# Mutating a nanobody against a BrnT family toxin

Our target was a BrnT family toxin from the Terrabacteria group.

Target sequence: MEFEWDPAKDALNIEKHGIAFEDAEDVFADPERLAEDSTKPEFGEERRRAIGRLGPNVVTVVFTDRNGRRRIISARRADKHERARYDERSETPT

Starting nanobody: QVQLQESGGGLVQAGGSLRLSCTVSGRPFKSSAIGWFRQAAGKGREFVAAMFWTVDKAYHTDSVKGRFTISKDSAKNTMYLQMNSLKPEDTAVYYCAHQRFGFSITGEGDYENWGQGTQVTVSS

Backbone model:
């Protein structure tokens, strides 16, 4: 998977959320990640959300896939509800 | 593991200058920030300045703005604090610290790795 992003948005995301998009790529290597389709018809574009690990943290990454490339739009620390959903999924006993 | 080593502290007359160095061992993440904190005798540790590793965004506490400048040399894995127009109230042990993600730049609790500190003493 090739990743891409707007360099200006990457810099802003570091300043606002403390996460570089290059580091956020690691969320997609998390086999326990939650994937959500956040595409809405009124936007006219595919938009998805991944909730997964970035080191010891749970992070939410908004992205779109186009022409075989994954465009990262934003990355931030997961909120309480997102983190709780991630923890419930990864705590399944078997 | 990220390890930090401060240097450049010492005794200086009021109005003088010092440059502190913080050498980083290991490879910081692209999201990382390095901060400088100081602790005067009998006081808590306070934020001085910080900078992200990969963007040229710096933060300075108000009392040092215009006098202190944080900068970096990525080739040497070193963060600098240039301290000009020093005052006796700047006397403290200065620590550099590292956080993997910049979730709170001014909060010492989010910094995971700390150096041993270097003493700065400004005489009148």
């Amino acid at each position: 998977m090739e990743f891409e992003w707007d360099p200006a948005k990457d810099a802003l995301n570091i300043e606002k959320h403390g996460i570089a998009f290059e580091d956020a790529e690691d969320v997609f290597a998390d086999p326990e990640r939650l994937a959500e389709d956040s595409t809405k018809p009124e936007f006219g574009e595919e938009r998805r959300r991944a909730i997964g690990r970035l080191g010891p943290n749970v992070v939410t990454v908004v992205f779109t896939d186009r022409n075989g490339r994954r465009r990262i739009i934003s990355a931030r620390r997961a909120d309480k509800h997102e983190r709780a959903r991630y923890d419930e999924r990864s705590e399944t006993p078997t | 593991q990220v390890q930090l080593q401060e240097s450049g502290g010492g005794l200086v007359q009021a109005g003088g200058s010092l440059r502190l160095s913080c050498t980083v061992s290991g490879r910081p993440f692209k999201s990382s920030a390095i901060g400088w904190f100081r602790q005067a005798a009998g006081k808590g540790r306070e934020f001085v300045a910080a900078m992200f590793w990969t963007v040229d965004k710096a933060y300075h506490t108000d009392s040092v703005k215009g006098r202190f400048t944080i900068s970096k040399d990525s080739a040497k894995n070193t963060m600098y604090l240039q301290m000009n127009s020093l005052k006796p109230e700047d006397t403290a042990v200065y620590y550099c610290a590292h956080q993997r993600f910049g979730f709170s730049i001014t909060g010492e609790g989010d910094y995971e790795n700390w150096g041993q500190g270097t003493q700065v003493t400004v005489s009148s």

Every structure and outcome here was predicted by computer, and none was measured at the bench.

## Round 1: Ser31Glu + Thr54Met

We began with the nanobody's Ser31 and Thr54, numbered sequentially along the chain. Ser31, in the first binding loop, CDR1, lay against the toxin's Ile19 and hydrogen-bonded to its Asp23 and the backbone of Ala20. Thr54, in CDR2, just grazed toxin Ile14.

The predicted grip on the target loosened sharply, and the starting design remained our template, the best design so far. The variant could not be placed reliably, and we could not yet apportion blame between the mutations.

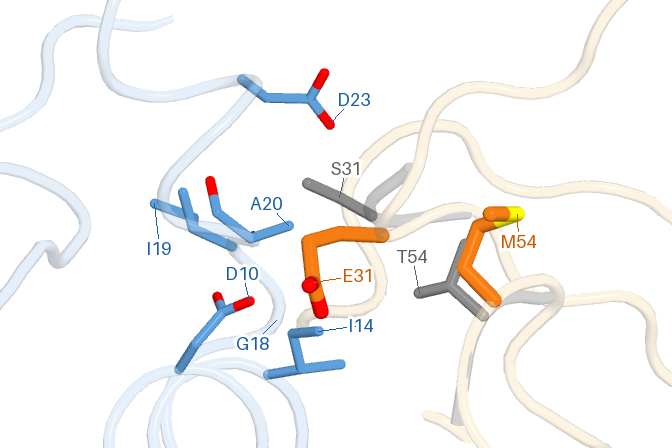
Ser31Glu + Thr54Met laid onto the template's pose near toxin Ile14, Ile19 and Asp23, with old side chains gray, new ones orange and target residues blue. Throughout, dashed lines are the polar contacts of just the one model drawn; only those that persist from model to model count as bonds in the text.

## Round 2: Ser31Val + Phe103Val

Valine replaced both the hydrogen-bonding Ser31 and Phe103, a CDR3 residue resting against the toxin's Ile19, Asn57 and Arg77. In the calculations, the pair appeared to compromise binding severely. No dependable complex emerged; losing the hydroxyl, the aromatic ring or both may have been responsible.

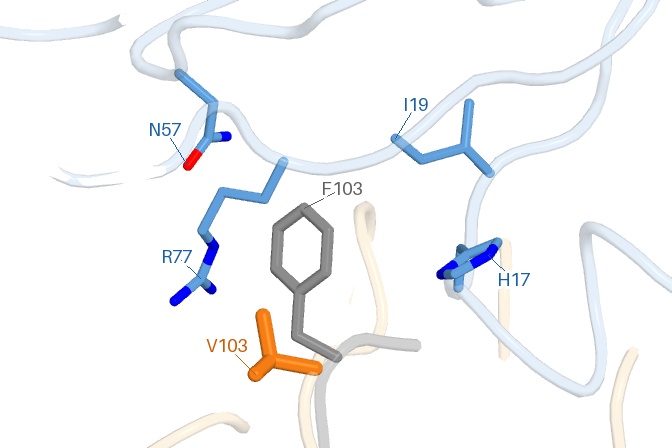
Phe103Val overlaid on the template's pose, beside toxin Ile19, Asn57 and Arg77.

## Round 3: Gly102Phe

In CDR3, Gly102 shared a backbone-to-backbone hydrogen bond with the toxin's Gly18. With phenylalanine there, the interface was predicted to bind far worse, and its geometry became uncertain. Where two backbones come this close, there is probably little room for a ring, and the loop may also need glycine's flexibility.

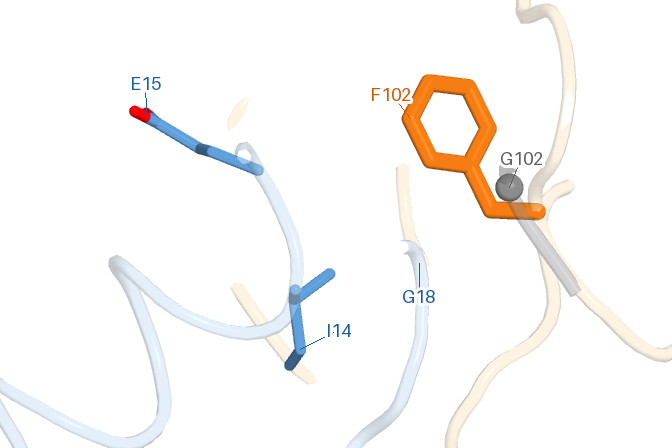
Gly102Phe with toxin Ile14, Glu15 and Gly18.

## Round 4: Ser31Glu

Here the only change was to Ser31, the partner of toxin Ile19, Ala20 and Asp23. The modelled grip weakened drastically, leaving no trustworthy placement. So glutamate was damaging even without Thr54Met, plausibly because it brought a longer, negatively charged side chain up to the acidic Asp23.

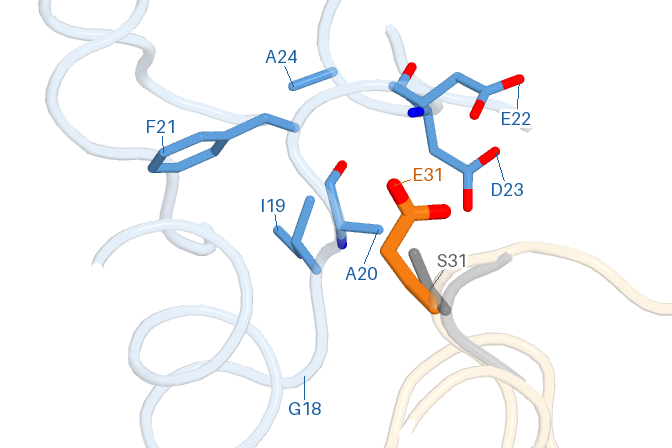
Ser31Glu superimposed on the template's pose, near toxin Ile19, Ala20 and Asp23.

## Round 5: Phe101Lys

Phe101, in CDR3, leaned on the toxin's Leu54. Lysine appeared to cut predicted binding steeply, and the nanobody found no clear position. Leucine offers a charged group nothing to pair with, so the likely cost was the loss of a hydrophobic contact.

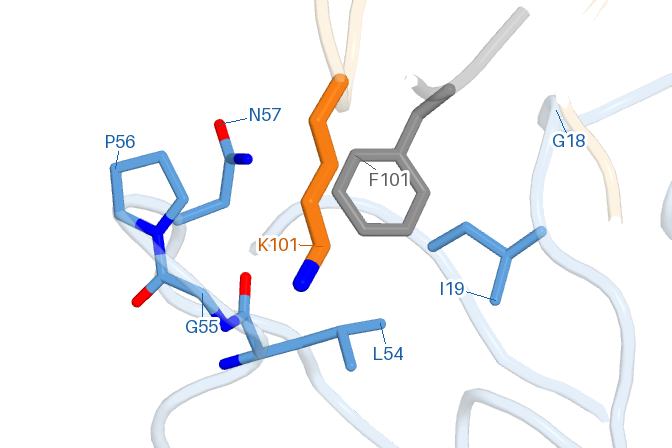
Phe101Lys laid onto the template's pose, beside toxin Leu54, Pro56 and Asn57.

## Round 6: Lys30Arg + Phe101Arg

Lys30, in CDR1, lay along the toxin's Glu22 and hydrogen-bonded through its backbone to Asp23, while Phe101 covered toxin Leu54. For the double arginine variant, the computed interface bound much worse. We had no reliable contacts to inspect, but the previous round made the charge at position 101 the natural suspect.

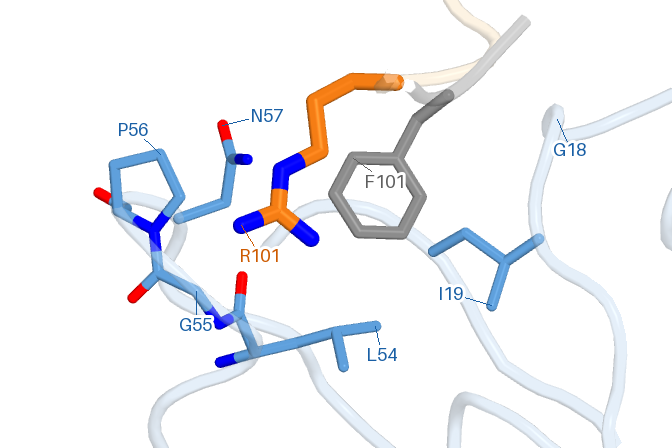
Phe101Arg overlaid on the template's pose, near toxin Ile19, Leu54 and Asn57.

## Round 7: Phe103Pro

Proline took the place of the nanobody ring that met toxin Ile19, Asn57 and Arg77. The predicted hold on the target slackened greatly, with no convincing arrangement of the two proteins. Proline has little reach and constrains the backbone, and either property could have disrupted CDR3.

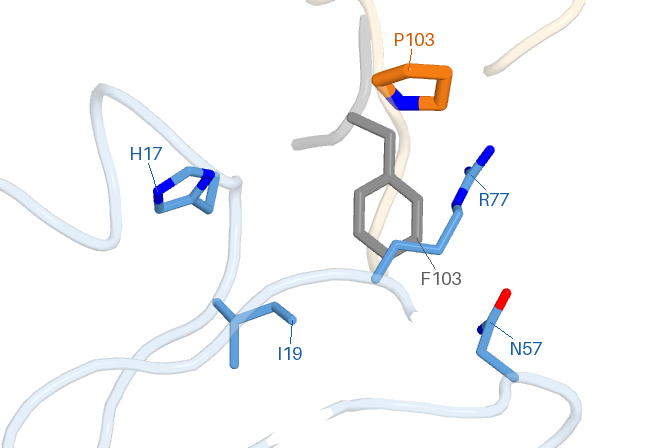
Phe103Pro set onto the template's pose, with toxin His17, Ile19, Asn57 and Arg77.

## Round 8: Lys30Arg + Val55Ile

Lys30 contacted the toxin's Glu22 and Asp23, and Val55, in CDR2, sat against Ala11 and Ile14 on a toxin helix. Together, these mutations appeared to boost predicted binding, and the variant became our template.

Arg30 kept lysine's contacts and added a salt bridge to Glu22. Ile55 kept valine's and also reached toxin Glu15, which now formed a salt bridge with the nanobody's Lys57. Better charge pairing and fuller coverage of the helix could both have helped, though we could not credit either mutation alone.

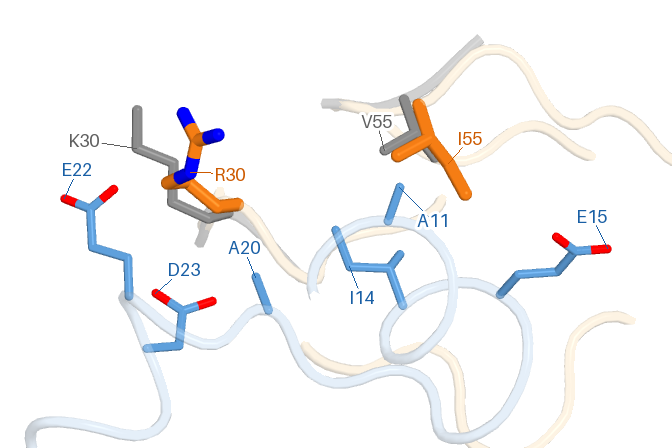
Lys30Arg + Val55Ile with toxin Ala11, Ile14, Glu15, Glu22 and Asp23.

## Round 9: Phe29Gln

Phe29, in CDR1, rested against the toxin's Asp23. For the glutamine variant, the interface was predicted to bind better, so this mutation joined the template.

Gln29 still touched Asp23 and now hydrogen-bonded to it, while the neighbouring Arg30 gained a salt bridge to toxin Asp10. An amide can donate a hydrogen bond to a carboxylate, so it probably suited this acidic patch better than a nonpolar ring.

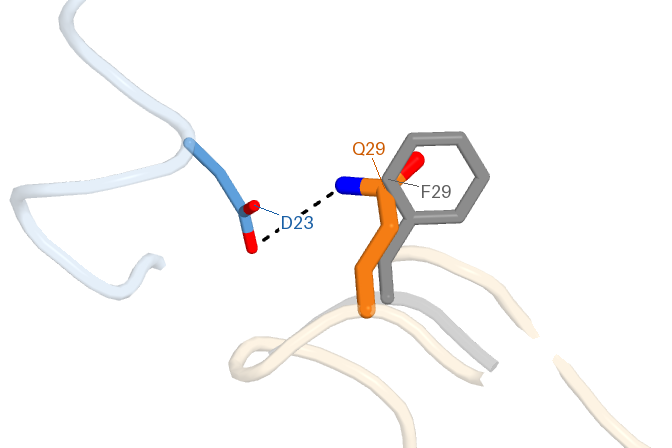
Phe29Gln beside toxin Asp23.

## Round 10: Ser31Asn

Ser31, nestled against toxin Ile19 and bonded to Ala20 and Asp23, became asparagine. The computed grip loosened dramatically, and the binding mode was left unresolved. Asparagine is neutral and can form hydrogen bonds, which suggested that size and geometry mattered here, beyond any charge repulsion.

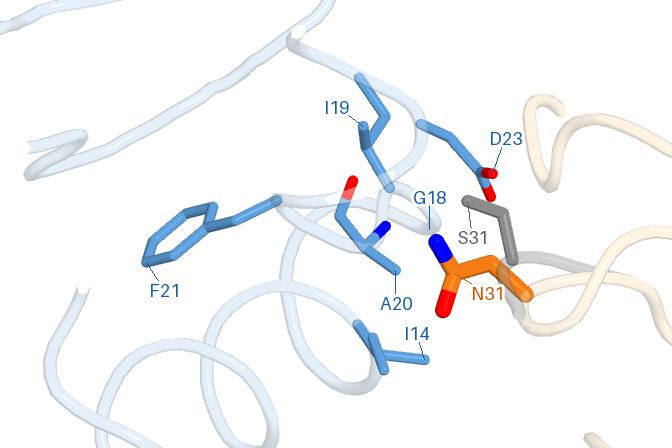
Ser31Asn laid onto the template's pose, near toxin Ile19, Ala20 and Asp23.

## Round 11: Ile55Thr + Phe101Ser

The nanobody's Ile55 spanned toxin Ala11, Ile14 and Glu15, and its Phe101 met Leu54. According to the prediction, replacing both badly compromised binding. No credible complex formed, perhaps because two hydrophobic contacts had been handed to smaller, polar residues at once.

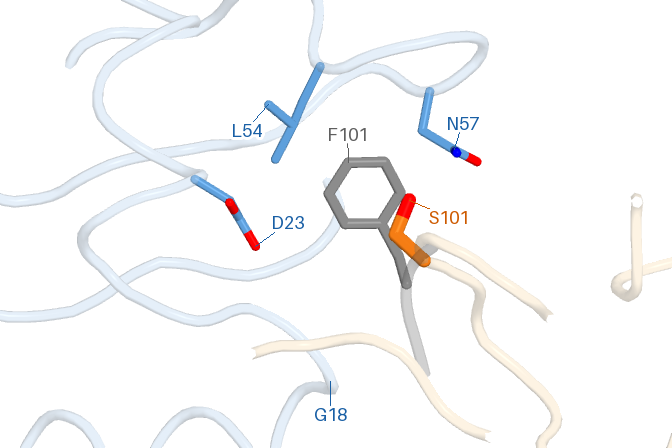
Phe101Ser superimposed on the template's pose, beside toxin Leu54 and Asn57.

## Round 12: Phe101Val

This time the CDR3 ring on toxin Leu54 gave way to a small hydrophobic side chain. The resulting interface was expected to bind far worse. Val101 still touched Leu54 and also met toxin Ile19, so its contacts alone did not explain the drop. Valine may simply have buried less surface.

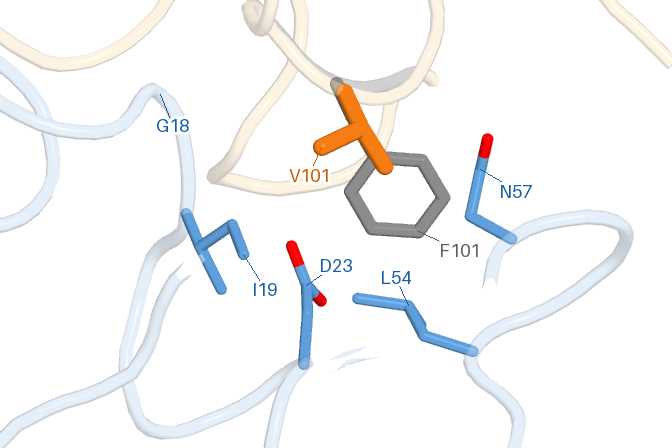
Phe101Val with toxin Ile19, Leu54 and Asn57.

## Round 13: Phe101Leu

Next, leucine replaced the same ring opposite toxin Leu54. The predicted grip loosened, though less than with valine, and the template kept Phe101. Leu101 contacted the toxin's Leu54 and Asn57. The series suggested a preference for hydrophobic bulk, best met by the broad aromatic ring.

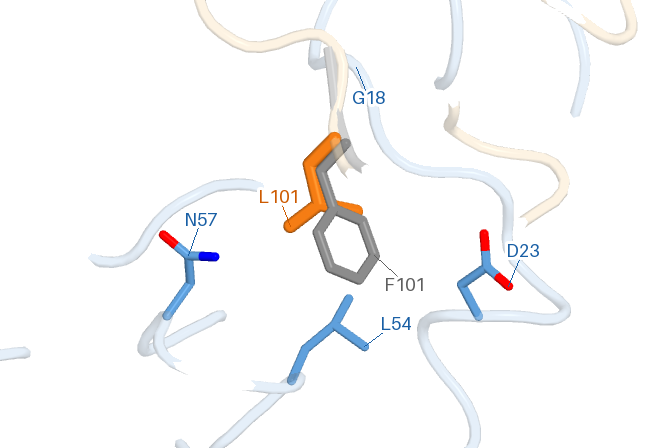
Phe101Leu beside toxin Leu54 and Asn57.

## Round 14: Ser31His + Phe103Met

Both nanobody residues touched toxin Ile19, with Ser31 also bonding to Ala20 and Asp23, and Phe103 reaching Asn57 and Arg77. In the modelling, the pair appeared to undermine binding heavily, and no firm placement emerged. Histidine may have crowded the serine's site, but we could not separate its effect from methionine's.

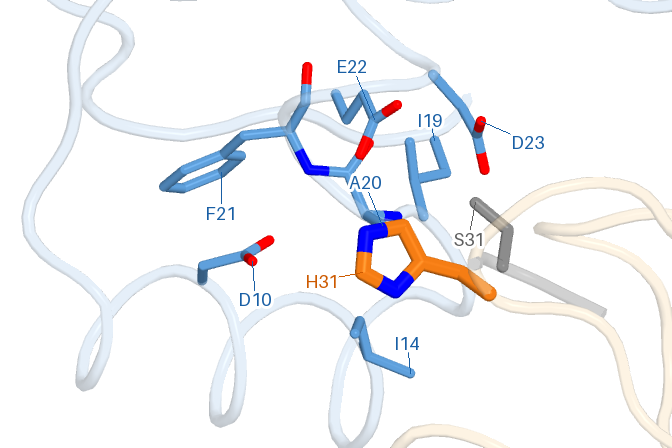
Ser31His overlaid on the template's pose, near toxin Ile19, Ala20 and Asp23.

## Round 15: Phe103Val

Now valine came alone to the CDR3 position facing toxin Ile19, Asn57 and Arg77. For this variant, the modelled interface bound much worse.

Val103 retained Ile19 and Arg77 but lost Asn57. Elsewhere, the nanobody's Phe101 picked up toxin Asp23 and Pro56, its Asp110 formed a salt bridge with Arg77, and its Ile55 let go of Ala11. The smaller side chain may have let the nanobody shift, and the new contacts apparently did not compensate.

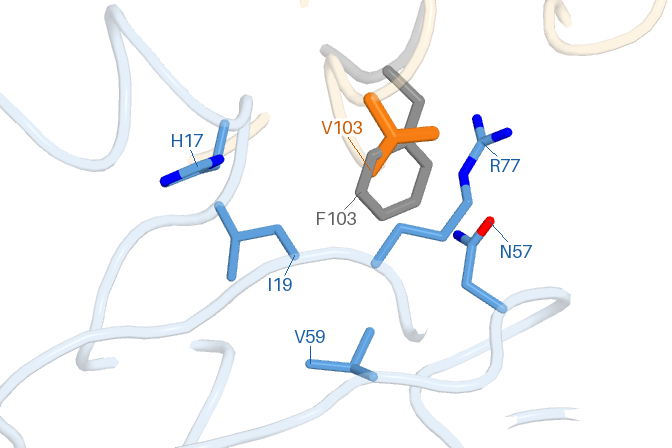
Phe103Val with toxin Ile19, Asn57 and Arg77.

## Round 16: Phe101Leu + Phe103Tyr

Both CDR3 phenylalanines changed, one from its seat on toxin Leu54 and the other from Ile19, Asn57 and Arg77. The predicted hold weakened greatly, and the complex was poorly defined. Leucine alone had cost less, so tyrosine's extra hydroxyl probably added to the damage, at least in this combination.

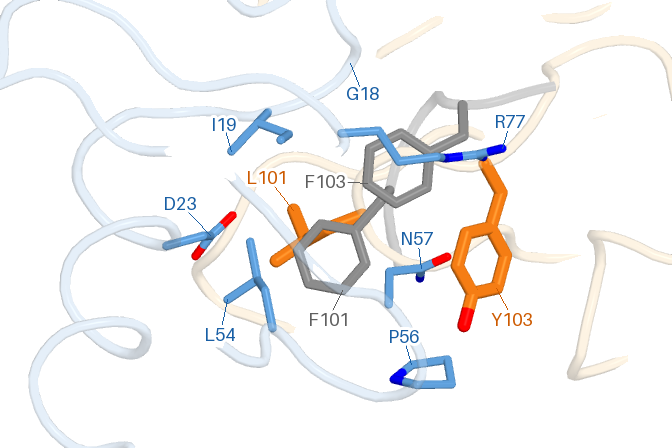
Phe101Leu + Phe103Tyr laid onto the template's pose, near toxin Ile19, Leu54, Asn57 and Arg77.

## Round 17: Arg30Gln + Ile55Val

The nanobody's Arg30 formed salt bridges with toxin Asp10 and Glu22 and a backbone hydrogen bond to Asp23, while Ile55 covered toxin Ala11, Ile14 and Glu15. These mutations appeared to compromise computed binding severely.

Gln30 merely touched Glu22, whereas Val55 retained all three helix partners. The nanobody's Gln29 also stopped packing against Asp23, and its Lys57 lost the salt bridge to Glu15. Lost charge pairing seemed the likeliest cause, although both mutations could have contributed.

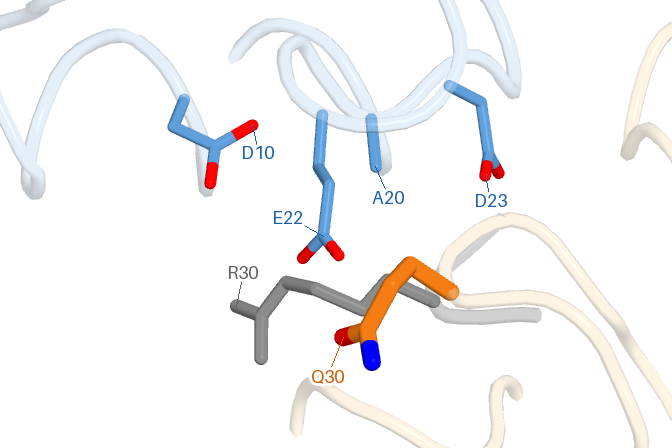
Arg30Gln with toxin Asp10, Glu22 and Asp23.

## Round 18: Ile55Ala

Alanine replaced the CDR2 isoleucine lying across toxin Ala11, Ile14 and Glu15. This interface was predicted to bind far worse. Ala55 made no lasting contact with the toxin, and the salt bridge from nanobody Lys57 to Glu15 disappeared. A methyl group was probably too short to reach the helix and steady the loop.

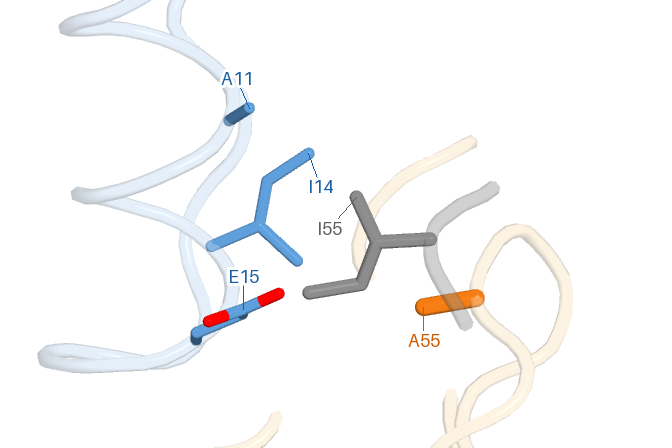
Ile55Ala beside toxin Ala11, Ile14 and Glu15.

## Round 19: Thr54Ala

Thr54, in CDR2, only brushed the toxin's Ile14. With alanine there, the predicted grip tightened, and the variant became the template. Ala54 made similarly faint contact with Ile14, so this position's contacts did not explain the gain. A smaller side chain may have let the loop settle more comfortably.

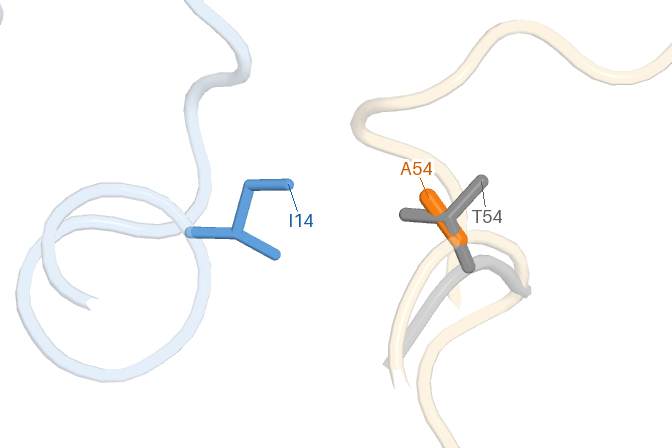
Thr54Ala beside toxin Ile14.

## Phe29Gln + Lys30Arg + Thr54Ala + Val55Ile

The best design overall carried these four mutations. It was predicted to bind far better than the starting nanobody, with a confidently modelled interface.

Final sequence: QVQLQESGGGLVQAGGSLRLSCTVSGRPQRSSAIGWFRQAAGKGREFVAAMFWAIDKAYHTDSVKGRFTISKDSAKNTMYLQMNSLKPEDTAVYYCAHQRFGFSITGEGDYENWGQGTQVTVSS

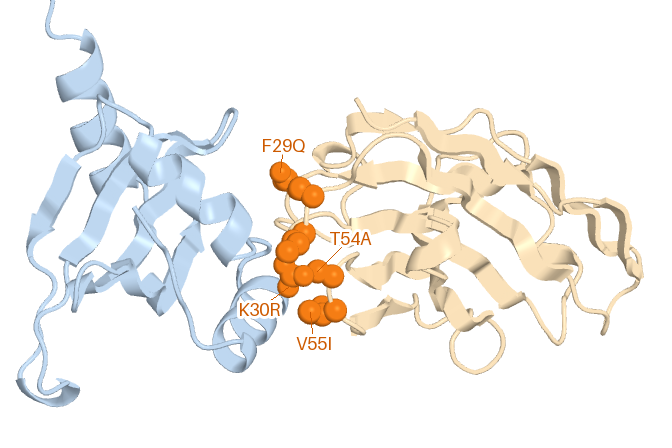
The final complex, with the toxin pale blue, the nanobody pale orange and the side chains that differ from the start as orange spheres.

So what did this toxin want from a binder? Along its acidic surface, the predictions favored polar and positive partners: Arg30 pairing with toxin Asp10 and Glu22, Lys57 pairing with Glu15, and Gln29 lying against Asp23, although that glutamine's hydrogen bond did not persist in the final model.

They favored substantial hydrophobic side chains nearby: Phe52 and Ile55 on the toxin helix bearing Ile14, Phe101 on toxin Leu54, and Phe103 among toxin Ile19, Asn57 and Arg77. The nanobody's Arg100 also touched Pro56 in the final complex. Close to the toxin's backbone from Gly18 to Ala20, they favored the small, hydrogen-bonding Ser31 and Gly102, and at the edge of the interface they preferred alanine to threonine at position 54.

On these predictions, the things to avoid in the nanobody were larger residues at 31 or 102, replacing the phenylalanines at 101 or 103, trimming 55 down to alanine, and giving up the salt bridges.